# Mutating a minibinder against a Mucilaginibacter BLUF domain

The target, a BLUF domain-containing protein from Mucilaginibacter: MKYLIYMSSATELMNNEQLFELLTVSRKNNTDRNLTGMLLYGEGAFVQVLEGEADILDATYETIKADKRHKNIIQIISGNMEKRNFQNWSMGFKSVDKKMVKEFEDFIDVRNNGLLIEDQTHPAVIVLKTFASANNMV

The starting 64-residue binder: QFTPEEFARVAALFFDLWRKMARRYPDGDMTPDNLLAFLREEAPEYTEEEVRMLEEFLEEARRR

Predicted starting complex, target first:
Amino acid sequence: MKYLIYMSSATELMNNEQLFELLTVSRKNNTDRNLTGMLLYGEGAFVQVLEGEADILDATYETIKADKRHKNIIQIISGNMEKRNFQNWSMGFKSVDKKMVKEFEDFIDVRNNGLLIEDQTHPAVIVLKTFASANNMV
Amino acid sequence: QFTPEEFARVAALFFDLWRKMARRYPDGDMTPDNLLAFLREEAPEYTEEEVRMLEEFLEEARRR
């Protein structure tokens, strides 16, 4: 099984409706492909972790790279993994805008919402925590 | 290879570098090679250790 993490810029700042539409489509596509992950959004920047079967994940990443809602896409890290960090989440979400958080059922707060990530030293967990800290999401 | 603590530090430095490049070159192509070139422009803003960590991180990203 494989994971990857990428960062990108939104082509324009996204409001709640745009983020909701993005999450709705992403959750369906991930469920259909048995992908799990987490998306962070702050001040026009996305950081996303995806986990799943390698060929499916690589094909999905090519689709993500072609999406015109973002640009400046760079894959931060990828690798093999033995178990998922986000097993119960087709796409978890967190935003720096606190009122957006209230509207999304898959909001993940590492301390408060029951997401238990056993491997706190896993690169994907470290990147997410680092980005969240930089944007006051924790 | 980074320890978990070192990886957290270099990830934070990378986010800083990435943001600066995106602001300075909004139409630029965000590749590891371009980020390495940009790091050389920004080197005075970082310590020698931070530059070394960013270079190692970006070199690994280039191989993907």
């Amino acid at each position: 099984m494989k994971y990857l993490i990428y960062m990108s810029s939104a082509t324009e700042l996204m409001n709640n409706e745009q983020l909701f539409e993005l999450l709705t489509v992403s959750r369906k596509n991930n469920t259909d492909r048995n992908l799990t992950g987490m998306l962070l959004y702050g001040e026009g920047a996305f950081v996303q972790v995806l986990e799943g079967e390698a060929d499916i994940l690589d094909a999905t990443y090519e689709t993500i790279k072609a999406d015109k809602r973002h640009k400046n896409i760079i894959q931060i890290i990828s690798g093999n993994m033995e178990k998922r960090n986000f097993q119960n989440w087709s796409m978890g979400f967190k935003s720096v805008d606190k009122k957006m958080v209230k509207e999304f059922e898959d909001f993940i707060d590492v301390r408060n919402n029951g997401l238990l990530i056993e491997d706190q030293t896993h690169p994907a967990v470290i990147v997410l925590k680092t980005f969240a800290s930089a944007n006051n999401m924790v | 290879q980074f320890t978990p603590e070192e990886f957290a530090r270099v990830a934070a430095l990378f986010f800083d570098l990435w943001r600066k490049m995106a602001r300075r070159y909004p139409d630029g192509d965000m590749t590891p090679d371009n980020l390495l070139a940009f790091l050389r422009e920004e080197a005075p803003e970082y310590t020698e250790e931070e530059v070394r960590m960013l270079e190692e991180f970006l070199e690994e990203a280039r191989r993907r």

The site spans the target's strands (Met7, Ser9, Val47, Ile74 to Ser78), a helical stretch (Pro123 to Ala134) and loop residues Glu43, Asn72 and Thr121. All structures here are computed, as is every verdict on whether binding improves, weakens or holds.

Each candidate mutates the incumbent, the best design so far, and is compared with it. Mutated residues are always the binder's, and those they touch are the target's.

## p.Phe7Leu/p.Arg64Gln

Q: Phe7, in helix 1, packs against target Ile77, Pro123, Ile126 and Val127. Terminal Arg64 touches Ile77 and hydrogen-bonds to the Ile76 backbone. What do leucine and glutamine do?

A: The calculation favors them, making this the incumbent. Leu7 keeps Pro123 and Ile126, while Gln64 lies along Gln75, Ile77 and Ser78 and hydrogen-bonds to Ser78. Its amide may suit this strand, though either mutation could be responsible.

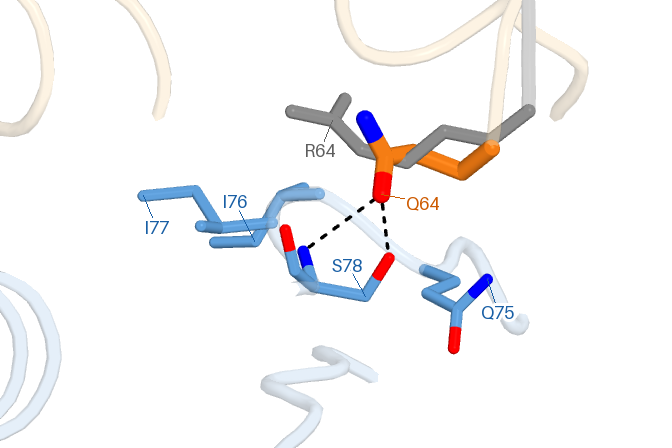
p.Arg64Gln beside target Gln75 to Ser78, with the old side chain gray, the new one orange and target residues blue. Here and below, any dashes link polar atoms that lie close in one sampled model; only those that persist from model to model count as bonds in the text.

## p.Val10Ala/p.Met30Leu

Q: Val10, in helix 1, has no lasting target contact, and loop residue Met30 touches Asn72 and Ile74. How do alanine and leucine fare?

A: About the same, so the incumbent stays. Ala10 also stays clear, and Leu30 trades Ile74 for a backbone hydrogen bond to Asn72, perhaps an even exchange.

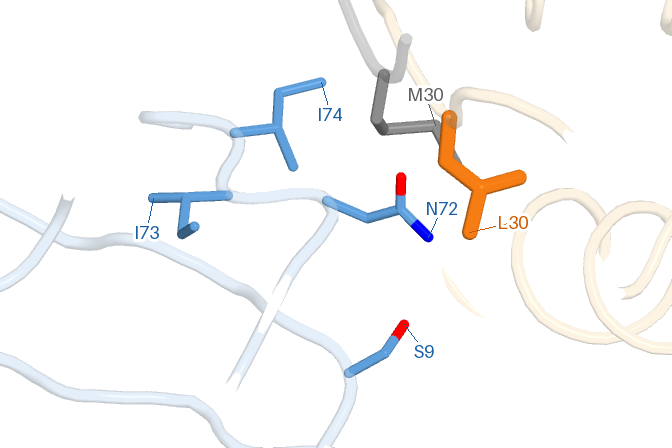
p.Met30Leu near target Asn72 and Ile74.

## p.Trp18Arg/p.Gln64Arg

Q: Trp18, in helix 1, covers target Met7, Ser8, Ser9, Ala45 and Asn72, while Gln64 bonds to Ser78. What if both become arginine?

A: The calculation disfavors the pair. Arg18 touches Met7 and hydrogen-bonds to Ser9, and Arg64 gives up Ser78 for the Ile76 backbone. A flexible, charged chain may sit poorly beside nonpolar Met7.

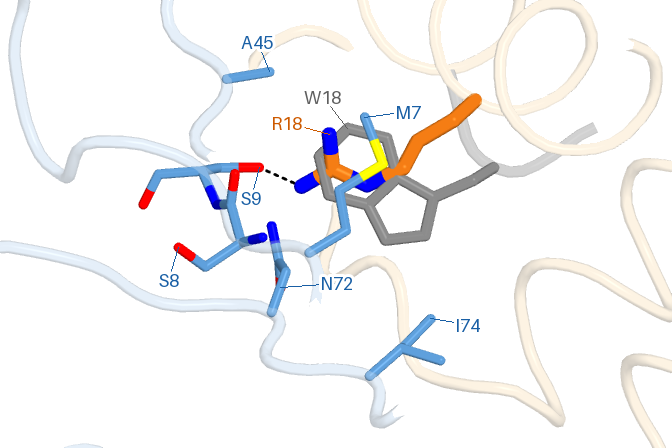
p.Trp18Arg with target Met7, Ser9, Ala45 and Asn72.

## p.Leu7Ile/p.Ala11Leu

Q: Leu7 meets target Pro123 and Ile126, and Ala11, a turn along, meets Thr130. What comes of isoleucine and leucine here?

A: This candidate is strongly disfavored. Ile7 loses Pro123, while Leu11 reaches Val127 as well as Thr130. Extra bulk at 11 or branching near the backbone at 7 may disturb how the helices meet.

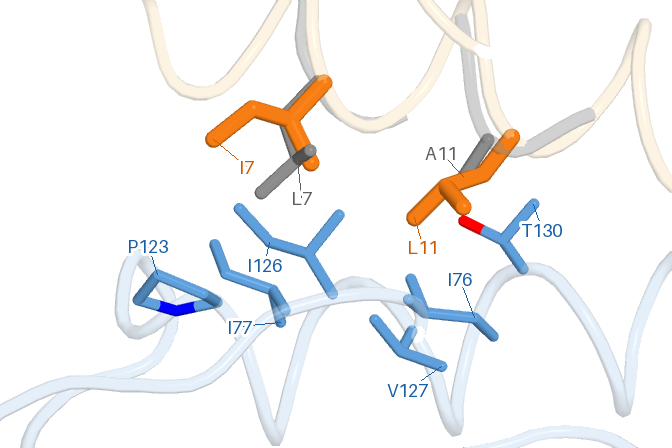
p.Leu7Ile/p.Ala11Leu facing target Pro123, Ile126, Val127 and Thr130.

## p.Trp18His/p.Met30Leu/p.Gln64Arg

Q: Trp18 covers the patch around target Met7, Met30 touches Asn72 and Ile74, and Gln64 holds Ser78. What about histidine, leucine and arginine, respectively?

A: The calculation sees little difference, and the incumbent remains. His18 touches only Met7, Leu30 only Asn72, and Arg64 bonds to the backbone of Gln75 and Ile76. Arg64 is tolerated here, which suggests Arg18 caused the earlier loss.

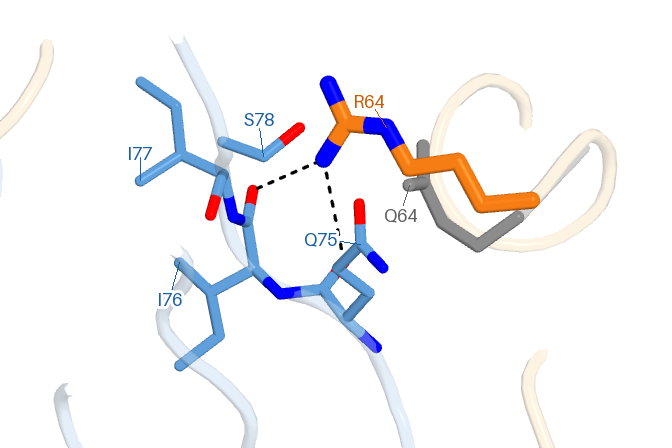
p.Gln64Arg along target Gln75 to Ser78, with the old binder laid onto the new pose.

## p.Met30Leu/p.Ala61Ile

Q: Met30 rests on target Asn72 and Ile74, and Ala61, in helix 3, on Ile76. What follows from leucine and isoleucine?

A: Favored by the calculation, this becomes the incumbent. Leu30 makes its backbone hydrogen bond to Asn72, and Ile61 sits against Ile76, now also reached by binder Phe15. Earlier Leu30 candidates were neutral, so fuller hydrophobic packing by Ile61 is a plausible, though unproven, cause.

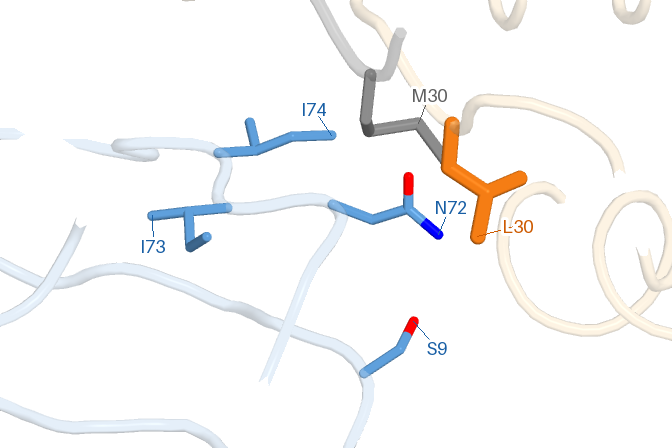
p.Met30Leu beside target Ser9, Asn72 and Ile74.

## p.Phe14Val/p.Ile61Leu

Q: Phe14, in helix 1, spans target Met7 and Ile76, and Ile61 also touches Ile76. How do valine and leucine compare?

A: The calculation strongly disfavors them. Leu61 touches Ile74 and Ile76, but Val14 has no stable contact, probably being too short to reach the strands.

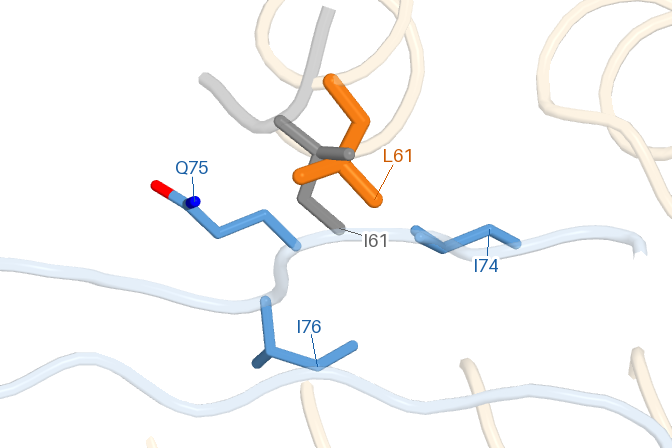
p.Ile61Leu against target Ile74 to Ile76.

## p.Phe14Leu/p.Ile61Leu

Q: Starting again from Phe14 on target Met7 and Ile76, and Ile61 on Ile76, what happens with leucine at both?

A: It too is heavily disfavored. Leu14 reaches only Met7, and Leu61 keeps Ile76. The aromatic ring may be needed to span the strands, but both losing candidates also carry Leu61.

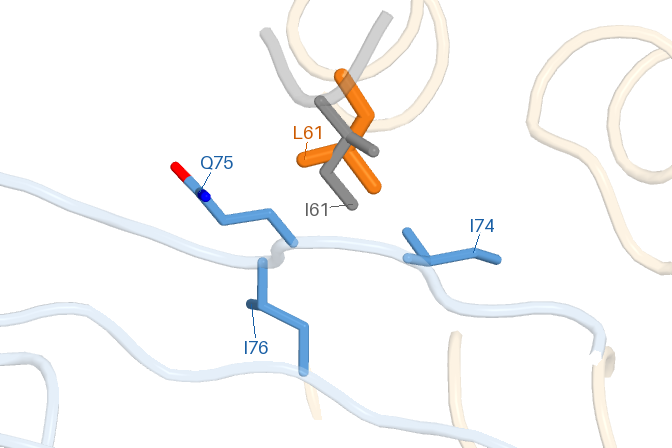
p.Ile61Leu next to target Ile74, Gln75 and Ile76.

## p.Gly28Leu/p.Ile61Thr

Q: Loop residue Gly28 grazes target Asn72, and Ile61 leans on Ile76. What is the effect of leucine and threonine?

A: The pair is disfavored by a wide margin. Leu28 finds no partner, Thr61 touches Ile74 and Ile76, and binder Gln64 loses hydrogen bonds to Gln75 and Ile76. Threonine offers less nonpolar surface, and replacing glycine may strain the loop.

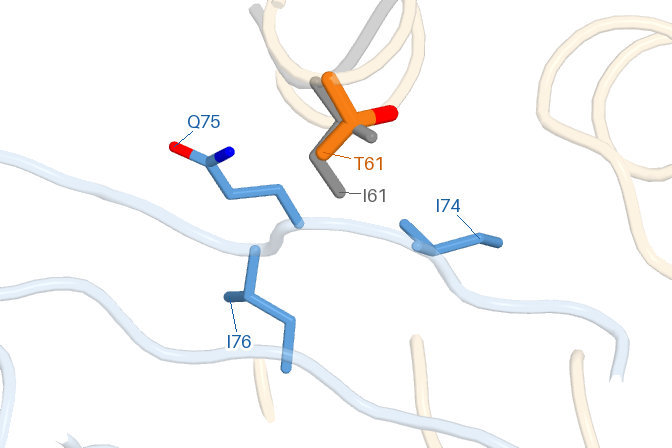
p.Ile61Thr facing target Ile74 to Ile76.

## p.Trp18Phe/p.Leu35Ile

Q: Trp18 now contacts target Met7, Ser9 and Ala45, while Leu35, in helix 2, brushes Ile74. Where do phenylalanine and isoleucine lead?

A: To a candidate the calculation disfavors. Phe18 touches Met7 and Ile74, and Ile35 remains marginal. Losing the ring nitrogen might matter, as might altered packing inside the binder.

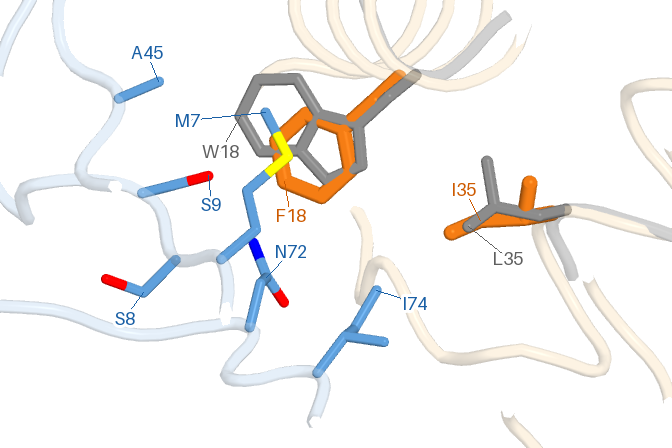
p.Trp18Phe/p.Leu35Ile near target Met7, Ser9, Ala45 and Ile74.

## p.Phe15Arg/p.Phe57Tyr

Q: Phe15, in helix 1, nestles among target Met7, Val47, Ile76, Val127, Thr130 and Phe131. Phe57, in helix 3, rests on Ile76. What do arginine and tyrosine bring?

A: They are strongly disfavored. Arg15 keeps Met7 and Phe131 and hydrogen-bonds to Asn135, while Tyr57 hardly reaches Ile76. The new bond probably cannot repay the lost hydrophobic packing.

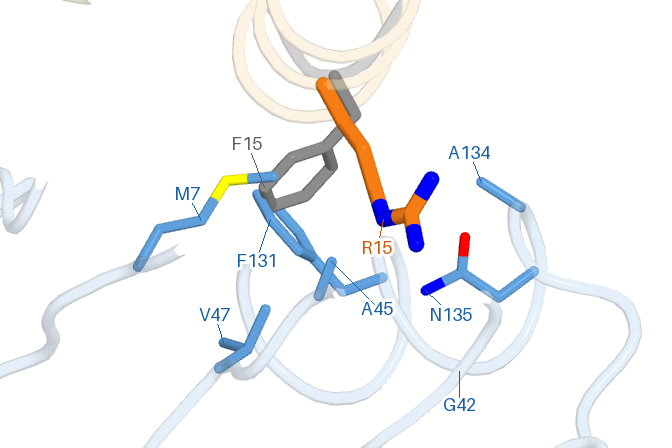
p.Phe15Arg among target Met7, Val47, Phe131 and Asn135.

## p.Phe15Tyr/p.Ile61Glu

Q: Phe15 fills that same pocket, and Ile61 touches target Ile76. How are tyrosine and glutamate received?

A: The calculation disfavors them sharply. Tyr15 shifts toward Ala134 and bonds to Asn135, leaving Val47, Ile76, Val127 and Thr130. Glu61 leaves Ile76 for Ile74 and Gln75. Polar groups seem to draw both side chains off their nonpolar partners.

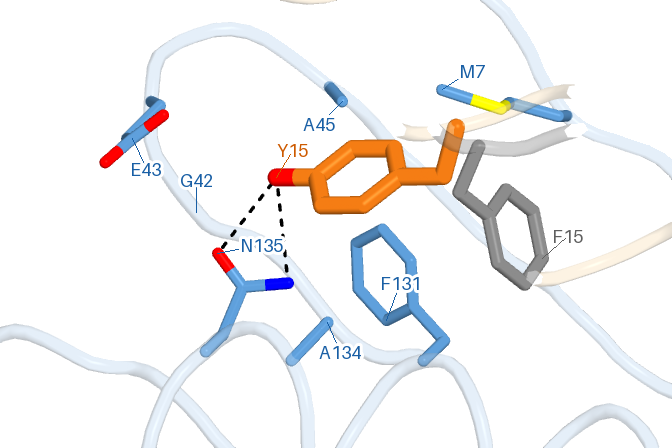
p.Phe15Tyr with target Met7, Phe131, Ala134 and Asn135.

## p.Ala12Ser/p.Arg19Lys

Q: In helix 1, Ala12 skims target Thr130 and Arg19 skims Glu43. What changes with serine and lysine?

A: The verdict is essentially level, and the incumbent stands. Ser12 stays peripheral and Lys19 forms a salt bridge with Glu43. Such a pairing at the rim may gain little in competition with water.

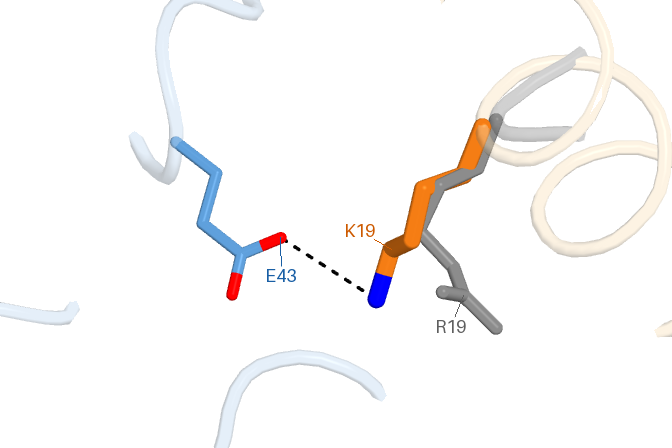
p.Arg19Lys beside target Glu43.

## p.Ala12Asn/p.Gly28Gln/p.Phe57Thr

Q: Ala12 and Gly28 lightly touch target Thr130 and Asn72, respectively, and Phe57 presses on Ile76. What about asparagine, glutamine and threonine?

A: The trio is heavily disfavored. Asn12 grazes Thr130 and Ala134, while neither Gln28 nor Thr57 holds a contact. Uncovering Ile76 is a likely cost, though losing glycine may contribute.

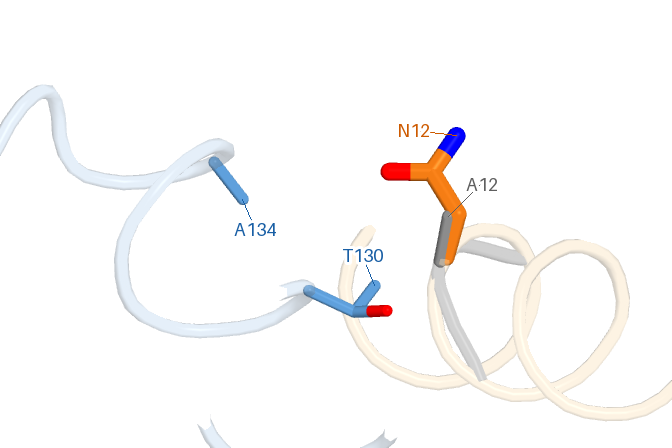
p.Ala12Asn near target Thr130 and Ala134.

## p.Ala8Glu/p.Trp18His/p.Ala43Pro

Q: Ala8, in helix 1, brushes target Ile126 and Thr130, and Trp18 contacts Met7, Ser9 and Ala45. Binder Ala43, in a loop, has no regular partner. How do glutamate, histidine and proline perform?

A: The calculation favors them, and all three pass into the new incumbent. Glu8 stays marginal, His18 touches only Met7, and Pro43 makes no lasting contact. Binder Pro32 picks up Ile74, but the contacts do not really explain the gain. Proline might stiffen its loop.

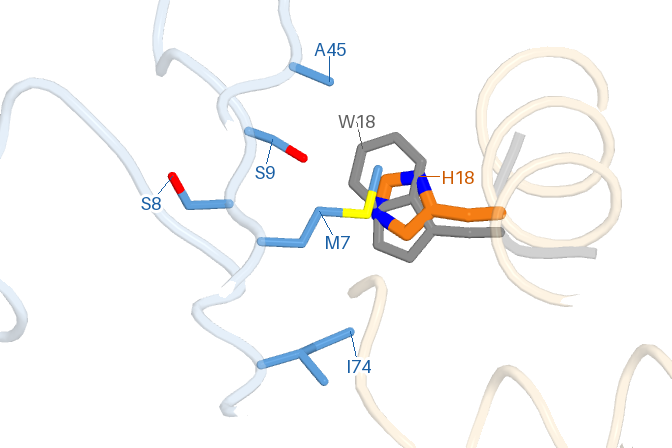
p.Trp18His with target Met7, Ser9, Ala45 and Ile74.

## p.Glu8Met/p.Ala12Thr/p.His18Met

Q: Glu8 and Ala12 sit at the fringe near target Thr130, and His18 touches Met7. What results from methionine at 8 and 18 and threonine at 12?

A: This combination is disfavored. Met8 and Thr12 remain peripheral. Met18 adds Ile74, but binder Phe14 loses Met7 and Ile74, and Pro32 loses Ile74, so methionine may displace useful neighbors.

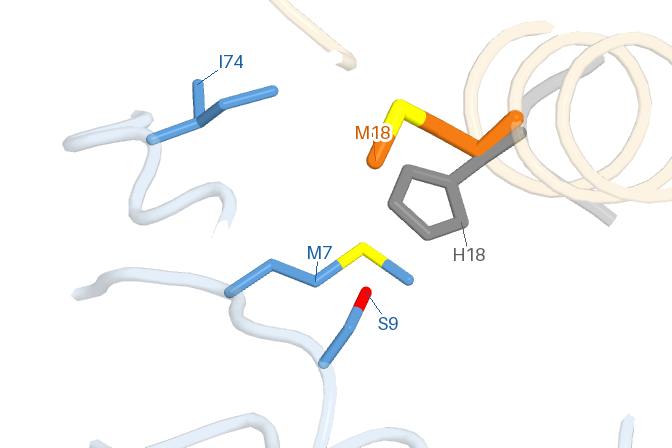
p.His18Met near target Met7, Ser9 and Ile74.

## The resulting design

The best design carries p.Phe7Leu/p.Ala8Glu/p.Trp18His/p.Met30Leu/p.Ala43Pro/p.Ala61Ile/p.Arg64Gln. The calculation strongly favors it over the start, and its interface is predicted with confidence.

Its sequence: QFTPEELERVAALFFDLHRKMARRYPDGDLTPDNLLAFLREEPPEYTEEEVRMLEEFLEEIRRQ

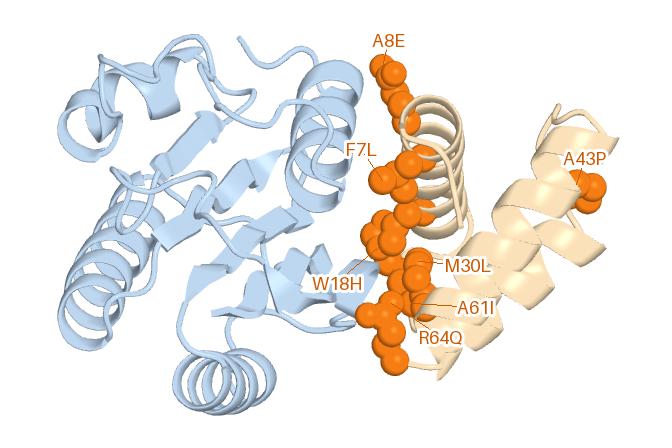
The final complex, target pale blue and binder pale orange, with side chains that differ from the start as orange spheres.

## What this target wants

Mutations always came in groups, so preferences at single positions are inferences. The predictions favor a hydrophobic center: binder Phe15 in the pocket around target Met7, Val47 and Phe131, with Phe14, Phe57 and Ile61 gathered on target Ile76. Against the target's helix, they favor leucine at 7 and a small alanine at 11.

The rim accepts more polarity. Histidine or tryptophan suits position 18, beside target Met7. In the final model, binder Gln64 hydrogen-bonds to Gln75 and Ile76, Leu30's backbone bonds to Asn72, and Arg23 pairs with target Glu43.

The predictions argue against shrinking Phe14, putting polar groups at 15, 57 or 61, enlarging Ala11 and replacing Gly28. New hydrogen bonds never rescued a candidate that gave up central hydrophobic packing.